Researcher: An aspartate on a loop stands out at this site, beside helices bearing arginines and leucines. The target is an aminoglycoside phosphotransferase family protein from Actinomycetes, possibly a single domain of it.

Target sequence: FRPLHEMCDLWAAEFEEKYAAAPEVLDPGVARAGIALFRSLPRTADSTVLLGTDVHGANILAAEREPWLVIDPKPYLGDPAYDVLQHMLNCEDRLYADPAGLADRMAGLTGLDPERVRLWLFARCVQEAPEWPVTRAVARRLAP

Starting antibody Fv, numbered sequentially along each chain: VH: EVQLVESGGGLVQPGGSLRLSCAASGLTLSSNSMRWVRQAPGKGLEWVSLIKTDGSIYYADSVKGRFIISRHNSKNILYLQMNSLRAEDTAVYFCARGNSIGALDVWGQGTAVTVSA VL: DIQLTQSPSFLSASVGDRVTITCRASQGIYAALAWYQQKPGRAPKLLIYAALFLYSGVPSRFSGSGSGTVFTLTISSLQPEDFATYYCQQYLNNPITFGQGTKLEIK

Predicted complex (target, then binder):
């Protein structure tokens, strides 16, 4: 099984290309903070589990057509706090209205550390910001 | 509300042994990453040992083979068994909780260990 | 092992000054860095985690910046209670390591 940080490094590199083409989507400081976190969080997890994230991460996009969608054909080993991200991203109205509150509720339901879930949400929203306007607003609100 | 209280420090001769305790309240040790960090008189902070939530254990090279970190889950006590003590082990020993990010957000007051002939 | 080197080791400044302390890592650590404040005879207190984020209850005059190998802690307007020794700490790899410390004294 491949470590989660390998996928995160690939997606961080993709963000850097997309951001270079559209630097107006985020303040450079926010972009830099988020991508540094996106690379470091998977490497600093307190525990490592088998993740179904890429399969589950596409589930809501596929729910109108198929019950599941595979984004990456290989499962990863990594931070359990990563698994909850796609659920939050699929709740756009709540995510936009109160991203910190959504992260706290998700952490409570899953038994994960709310601070780590918030950091992952911030980093993931930065990584998505070139292509997803809601995540830009969320990233700005969660930024340091 | 969250507290860590170290005990078991004292004066010991070189080659001796000592067991430090860290009693936790307001947190469950088996659900938290726990560390021992020491500080020699007038010196900086030196990490000693780590026990992660998944049970993985790590030691600094300077103590490996001599120190044993463990925990008693039902009593909620973290231990550091220190064997074959040397003068350079003289320090205040802190227990600390790593938050899930990896930073040390809760510290005990420390317990002093002096290794001297 | 990842070595952290702080500069300066000693710093003297006046109340109201802007103070900057630098931490350099021997290899890249992304954002896996924390800053602590320690007063004599006391345990360290966490100030900054993930290089940039202010820990709960820490005054907003403290801030962190940097990523990769170079990081800074800034106190924007030094207060009398800020006399302490400051440590950076990396938590990317075991063994976790600390900088040697920066002692901050008031003139």
């Amino acid at each position: 099984f491949r470590p989660l940080h390998e996928m995160c490094d690939l997606w961080a590199a993709e963000f850097e290309e997309k951001y270079a083409a559209a630097p107006e989507v985020l303040d450079p400081g926010v972009a830099r903070a988020g991508i540094a976190l996106f690379r470091s969080l998977p490497r600093t997890a307190d525990s490592t589990v088998l993740l179904g994230t890429d399969v589950h991460g596409a589930n809501i996009l596929a729910a109108e057509r198929e019950p599941w969608l595979v984004i990456d054909p290989k499962p990863y080993l990594g931070d359990p706090a990563y698994d909850v991200l796609q659920h939050m991203l699929n709740c756009e109205d709540r995510l936009y209205a109160d991203p910190a509150g959504l992260a706290d509720r998700m952490a409570g339901l899953t038994g994960l550390d709310p601070e780590r879930v918030r950091l992952w949400l911030f980093a993931r929203c930065v990584q998505e910001a070139p292509e997803w306007p809601v995540t830009r607003a969320v990233a700005r609100r969660l930024a340091p | 509300e969250v507290q860590l209280v170290e005990s078991g420090g004292g004066l010991v001769q070189p080659g001796g042994s000592l067991r430090l305790s860290c009693a936790a309240s307001g947190l469950t040790l088996s659900s938290n990453s726990m560390r021992w960090v020491r500080q020699a008189p007038g010196k900086g902070l030196e990490w000693v040992s780590l026990i992660k939530t998944d049970g993985s254990i790590y030691y600094a090279d300077s103590v490996k083979g001599r120190f044993i970190i463990s925990r008693h889950n039902s009593k909620n006590i973290l231990y550091l068994q220190m064997n074959s003590l040397r003068a350079e082990d003289t320090a205040v020993y802190f227990c600390a909780r790593g938050n899930s990010i990896g930073a040390l957000d809760v510290w005990g007051q420390g317990t002093a260990v002096t290794v001297s002939a | 092992d990842i070595q952290l080197t702080q500069s300066p080791s000693f710093l003297s400044a006046s109340v109201g000054d802007r103070v900057t302390i630098t931490c350099r890592a021997s290899q890249g650590i992304y954002a896996a860095l924390a800053w602590y404040q320690q007063k004599p005879g006391r345990a360290p207190k966490l100030l900054i985690y993930a290089a940039l984020f202010l820990y709960s209850g820490v005054p907003s005059r403290f801030s962190g910046s940097g990523s990769g190998t170079v990081f800074t802690l800034t106190i924007s307007s030094l207060q009398p209670e800020d006399f302490a020794t400051y440590y950076c700490q990396q938590y990317l790899n075991n063994p976790i390591t600390f900088g040697q410390g920066t002692k901050l004294e008031i003139k």

Modeller: That aspartate is the target's Asp46. Every structure and binding outcome here is computed, not measured.

Researcher: With heavy-chain Thr53 to Ile and light-chain Ile29 to Gly, is predicted binding better, worse or the same?

Modeller: Worse. Heavy-chain Thr53 hydrogen-bonds to target Asp46, whereas isoleucine, lacking a hydroxyl, only rests against it. Light-chain 29 is peripheral either way, though glycine may loosen its loop. Either could contribute, and the starting design remains the parent sequence.

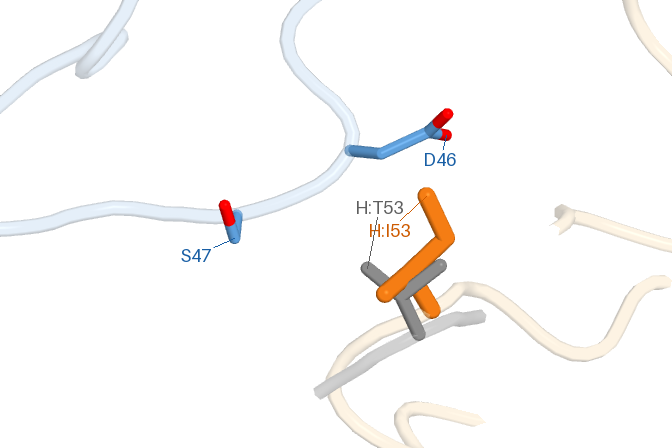
Heavy-chain Thr53 to Ile near target Asp46 and Ser47, with the old side chain gray, the new one orange and target residues blue. These views use one predicted model apiece and draw its polar contacts as dashes; the text counts only contacts that most of the models share.

Researcher: How would you categorise light-chain Phe53 to Asn with Leu92 to Phe?

Modeller: Strongly affinity-reducing, by prediction, with no reliable pose. Light-chain Phe53 covers a hydrophobic patch of target Leu37, Leu119, Phe122 and Pro144, which small, polar asparagine probably suits poorly. The added bulk at 92, beside target Arg43, may also matter.

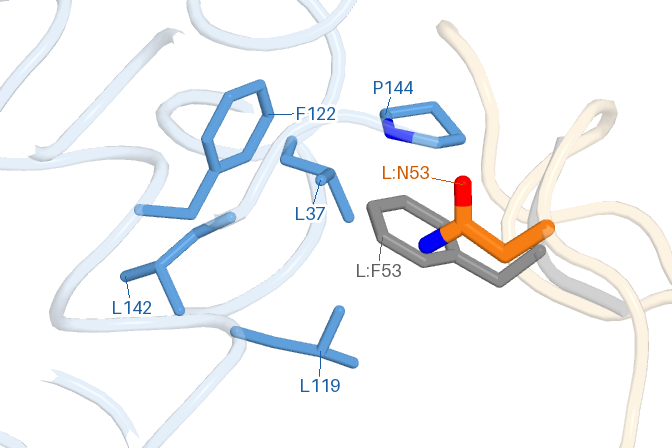
Light-chain Phe53 to Asn, overlaid on the earlier pose near target Leu37, Leu119, Phe122 and Pro144.

Researcher: Imagine heavy-chain Asp54 to Gln with light-chain Ala50 to Trp. How would affinity compare?

Modeller: Predicted affinity is lower than the parent's. Glutamine newly reaches target Ser47, and tryptophan spreads over Leu37, Ser40, Leu41, Thr44 and Leu119, where alanine only grazes the leucines at 37 and 119. But light-chain Tyr49 loses target Leu119 and Tyr91 loses Thr44, so the large ring may displace its neighbours.

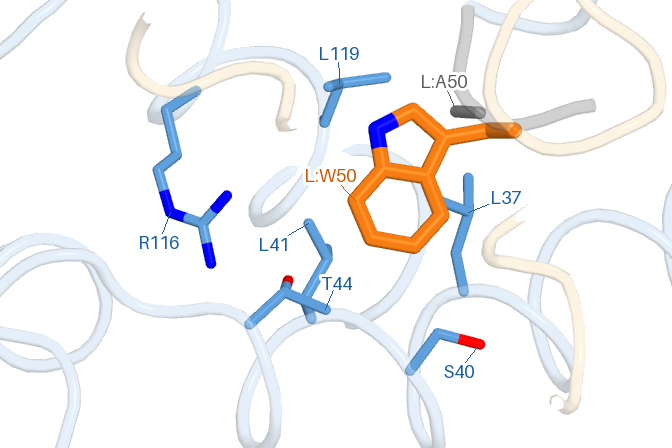
Light-chain Ala50 to Trp among target Leu37, Ser40, Leu41, Thr44 and Leu119.

Researcher: Does heavy-chain Asp54 to Phe, with light-chain Ala32 to Glu and Phe53 to Leu, make a poorer binder?

Modeller: Yes, a far poorer one is predicted, and its placement is uncertain. Heavy-chain Asp54 has no stable contact to lose. Glutamate may crowd target Ser40 and Thr44, which light-chain Ala32 just brushes, while leucine keeps position 53 hydrophobic but changes its shape. These effects can't be separated.

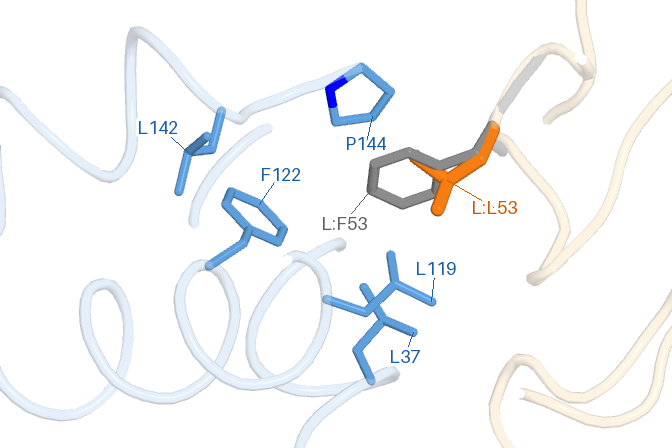
Light-chain Phe53 to Leu, overlaid on the earlier pose near target Leu37, Leu119 and Phe122.

Researcher: Do light-chain Ala31 to Pro, Leu52 to Val and Phe53 to Tyr weaken or strengthen binding?

Modeller: They greatly weaken predicted binding, leaving no dependable pose. In the parent, Ala31 lies against target Ala36 and Leu37, and Leu52 against Ala33 and Pro144. Proline could distort its loop, and tyrosine brings a hydroxyl to the hydrophobic patch, but neither is tested alone.

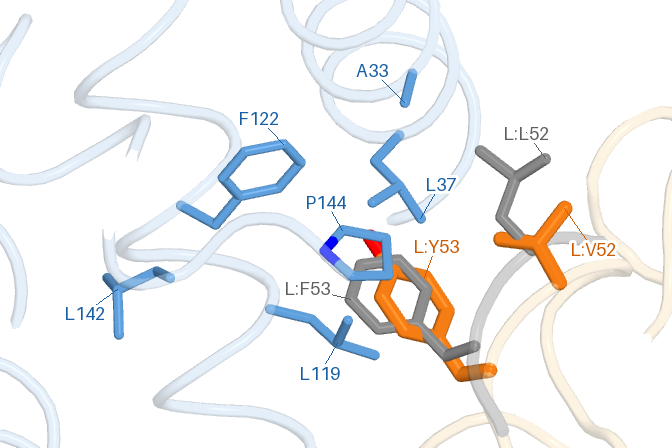
Light-chain Phe53 to Tyr and Leu52 to Val near target Ala33, Leu37, Phe122 and Pro144.

Researcher: Does heavy-chain Asn99 to Tyr with Ser100 to Val gain or lose affinity?

Modeller: It loses modelled affinity. Both new side chains meet target Glu115, and valine reaches Leu119 while keeping the backbone hydrogen bond to Arg116. However, serine's hydrogen bond to target Asp113 disappears, and heavy-chain Ile101 leaves Leu119. The extra packing apparently fails to compensate.

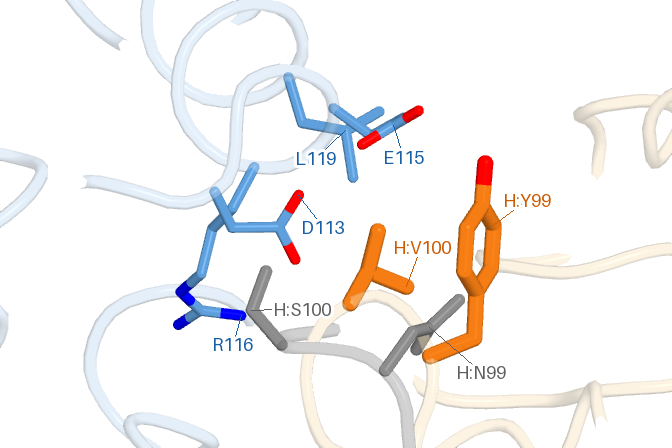
Heavy-chain Ser100 to Val and Asn99 to Tyr near target Asp113, Glu115, Arg116 and Leu119.

Researcher: Is heavy-chain Ser33 to Gly with light-chain Ile29 to Met better, worse or the same?

Modeller: About the same, by prediction. Before and after, these positions only skim target Asp46 and Ser40, respectively. Heavy-chain Thr53 switches its hydrogen bond to the backbone of Asp46. The parent sequence is unchanged.

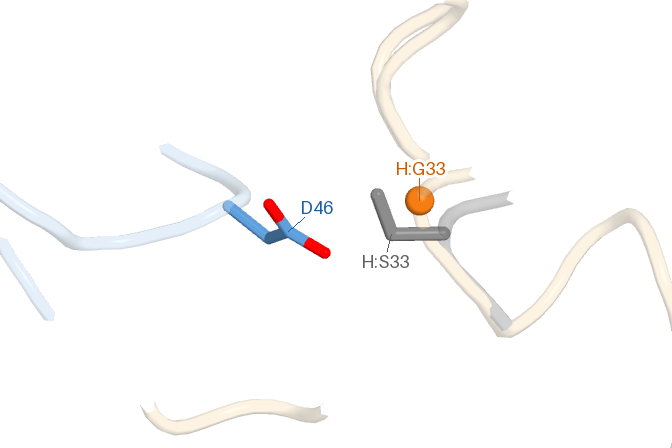
Heavy-chain Ser33 to Gly beside target Asp46.

Researcher: Which category fits light-chain Phe53 to Glu with Leu92 to Met?

Modeller: Strongly affinity-reducing in the prediction, which cannot place the antibody with confidence. Glutamate would put a charge on the hydrophobic patch, a plausible penalty. Methionine's effect beside target Arg43 can't be distinguished from that.

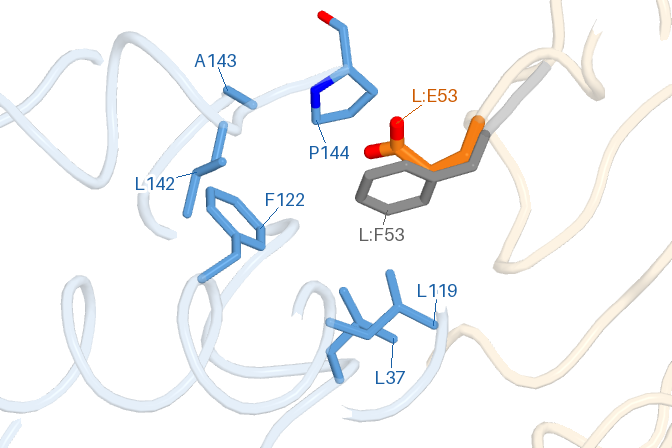
Light-chain Phe53 to Glu, overlaid on the earlier pose near target Leu37, Leu119, Phe122 and Pro144.

Researcher: Suppose the only substitutions are light-chain Tyr30 to Asp and Ala32 to Val. How does affinity compare?

Modeller: It is predicted to be far lower, without a trustworthy pose. Tyr30 lies along target Arg39, Ser40 and Arg43 and hydrogen-bonds to Arg43. Aspartate complements those arginines in charge but may be too short to replace the ring, and branched valine may not fit at 32.

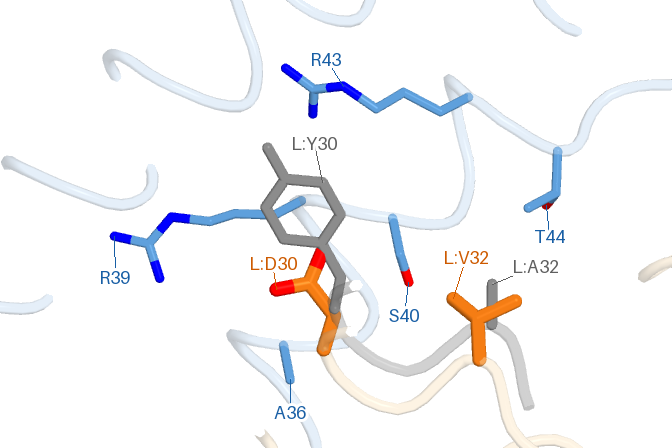
Light-chain Tyr30 to Asp and Ala32 to Val near target Arg39, Ser40, Arg43 and Thr44.

Researcher: Is the variant with heavy-chain Gly98 to Arg and Ile101 to Ala a poorer binder?

Modeller: No, it is predicted to be better, and becomes the parent sequence. Where glycine has no steady contact, arginine forms a salt bridge with target Asp46 and a hydrogen bond to the Thr44 backbone. These probably outweigh the packing lost between heavy-chain 101 and target Leu119, and between heavy-chain Thr53 and Asp46, though alanine may contribute too.

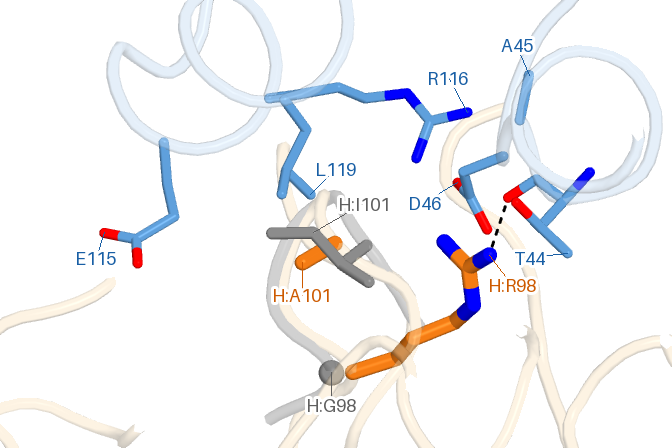
Heavy-chain Ile101 to Ala and Gly98 to Arg near target Thr44, Asp46, Arg116 and Leu119.

Researcher: Does heavy-chain Ala103 to Ser, with light-chain Ile29 to Val and Tyr30 to His, weaken or strengthen binding?

Modeller: It strengthens predicted binding, and all three substitutions carry forward. Histidine keeps a ring against target Arg39 and Ser40 while trading Arg43 for Ala36, and light-chain Leu92 gains Ser40. Heavy-chain 103 stays off the target and light-chain 29 remains marginal. These modest changes don't clearly explain the gain.

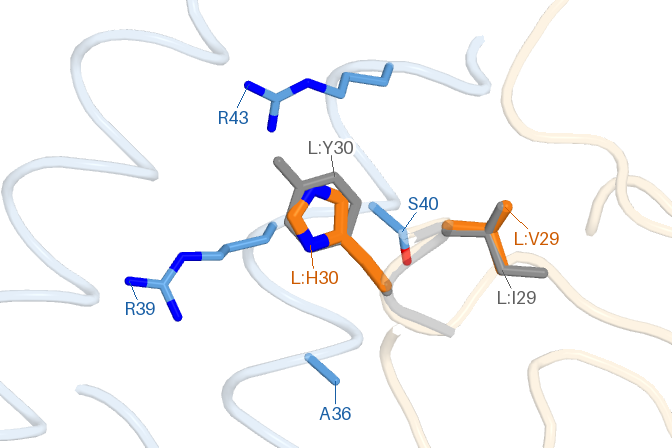
Light-chain Tyr30 to His and Ile29 to Val near target Ala36, Arg39, Ser40 and Arg43.

Researcher: Do light-chain Leu52 to Val, Phe53 to Ile, Leu92 to Asp and Pro95 to Arg gain or lose affinity?

Modeller: Together they gain predicted affinity, giving a new parent sequence with a shifted pose. Asp92 replaces leucine's packing with a salt bridge to target Arg43. Ile53 keeps target Leu37 and Pro144, exchanging Leu119 and Phe122 for Ala33. Val52 moves from Ala33 and Pro144 to Arg32, and position 95 still has no stable contact.

Heavy-chain Lys52 and Thr53 now press on target Asp46, although Thr53 loses its hydrogen bond and Arg98 nears the similarly charged target Arg116. The salt bridge is a plausible benefit, but no substitution can be credited alone.

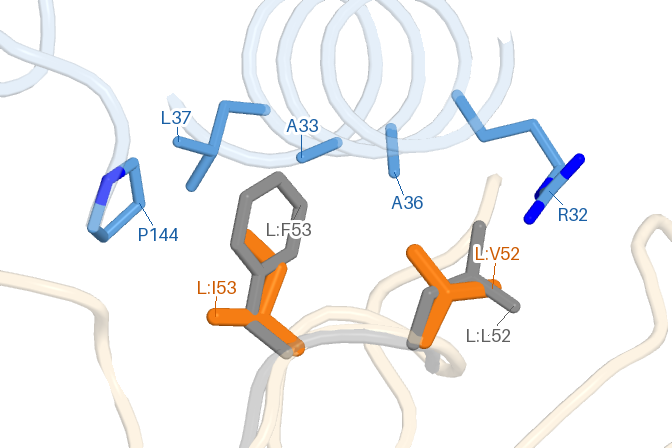
Light-chain Phe53 to Ile and Leu52 to Val near target Arg32, Ala33, Leu37 and Pro144, with the old binder overlaid on the new pose.

Researcher: Are heavy-chain Thr53 to Ile, Asp54 to Ala, Arg98 to Ile and Ser100 to Asp better, worse or the same?

Modeller: Far worse, by prediction, and no convincing pose emerges. Ile98 can supply neither arginine's salt bridge to target Asp46 nor its hydrogen bond to Thr44. Asp100 would bring negative charge near target Asp113 and Glu115. Both seem likelier causes than the changes at 53 and 54, which flank Asp46.

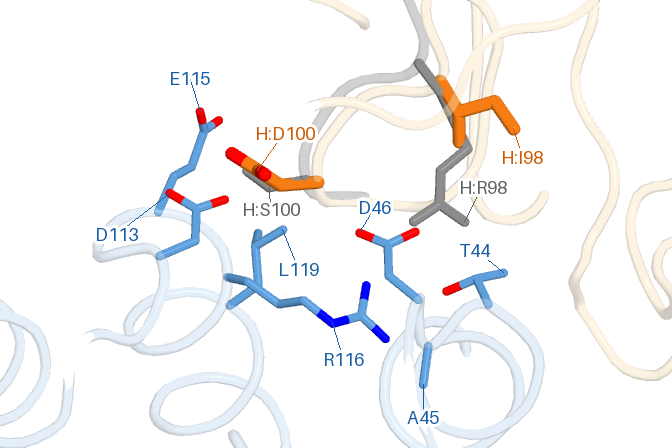
Heavy-chain Ser100 to Asp and Arg98 to Ile near target Thr44, Asp46, Asp113 and Glu115.

Researcher: How would you classify light-chain His30 to Tyr, Val52 to Ile and Ile53 to Phe?

Modeller: Affinity-reducing, as modelled. The pose shifts, with Phe53 returning to target Leu119 and Phe122, and Ile52 leaving Arg32 for Ala33, Phe122 and Pro144. Tyr30 covers target Arg39, Ser40 and Arg43 but lacks the hydrogen bond that His30 makes to Arg43 in the current parent. Heavy-chain Lys52 and Thr53 also leave Asp46. Despite new contacts elsewhere, the larger side chains seem to favor a poorer overall fit.

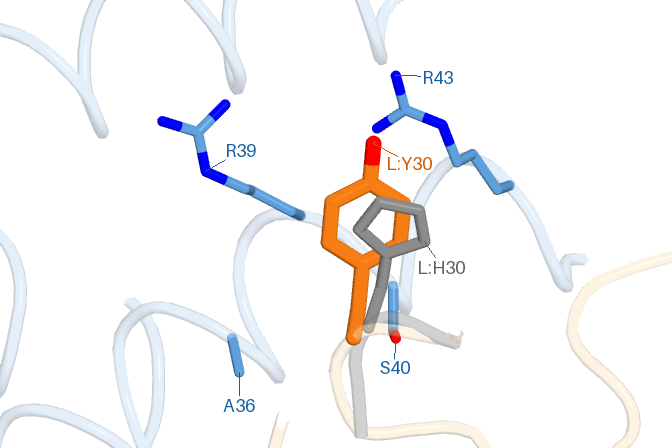
Light-chain His30 to Tyr near target Arg39, Ser40 and Arg43, with the old binder overlaid on the new pose.

Researcher: Imagine light-chain His30 to Phe, Ala31 to Thr, Tyr49 to Phe and Tyr91 to His. How would affinity compare?

Modeller: Predicted affinity is far lower. Phe30 touches target Arg43 but cannot hydrogen-bond to it, and His91 only grazes Thr44, where tyrosine packs. Thr31 adds a hydrogen bond to the target's Ala36 backbone, while position 49 remains marginal. The losses at 30 and 91 may contribute, but don't fully explain so large a drop.

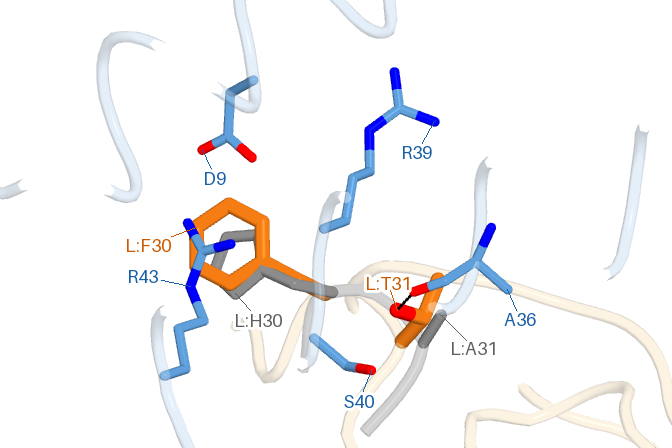
Light-chain His30 to Phe and Ala31 to Thr near target Ala36, Arg39 and Arg43.

Researcher: Which design is best overall?

Modeller: The parent sequence from round twelve, which includes the substitutions of rounds ten and eleven. It is predicted to bind far better than the start, with a confidently modelled interface.

Its sequence: VH: EVQLVESGGGLVQPGGSLRLSCAASGLTLSSNSMRWVRQAPGKGLEWVSLIKTDGSIYYADSVKGRFIISRHNSKNILYLQMNSLRAEDTAVYFCARRNSAGSLDVWGQGTAVTVSA VL: DIQLTQSPSFLSASVGDRVTITCRASQGVHAALAWYQQKPGRAPKLLIYAAVILYSGVPSRFSGSGSGTVFTLTISSLQPEDFATYYCQQYDNNRITFGQGTKLEIK

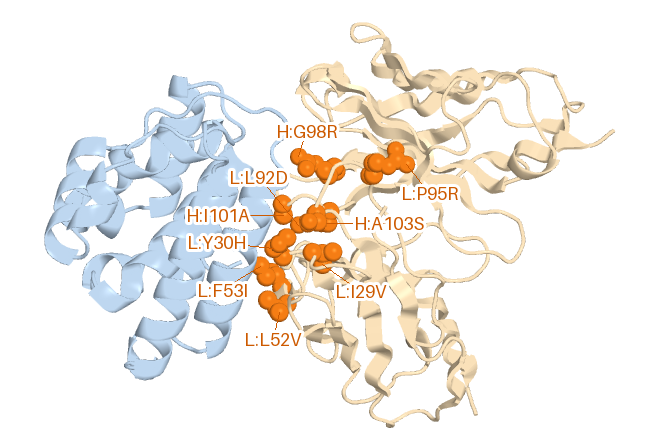
The whole final complex, with the target pale blue, the binder pale orange and side chains that differ from the start as orange spheres.

Researcher: What does this target want from a binder?

Modeller: The predictions favor opposite charges at two places: heavy-chain Arg98 for target Asp46, and light-chain Asp92 for target Arg43. They also favor hydrogen bonding from a small heavy-chain Ser100 to target Asp113, and from light-chain His30 to Arg43. Light-chain Val52 and Ile53 provide compact hydrophobic packing around target Arg32, Ala33, Leu37 and Pro144, while light-chain Tyr91 rests on Thr44.

They disfavor polar or charged side chains at light-chain 53, although hydrophobicity alone is no guarantee there. Also avoid enlarging the light-chain alanines at 31, 32 and 50, or replacing heavy-chain Ser100 with a hydrophobic or acidic residue. Since every round combines substitutions, these preferences are inferences.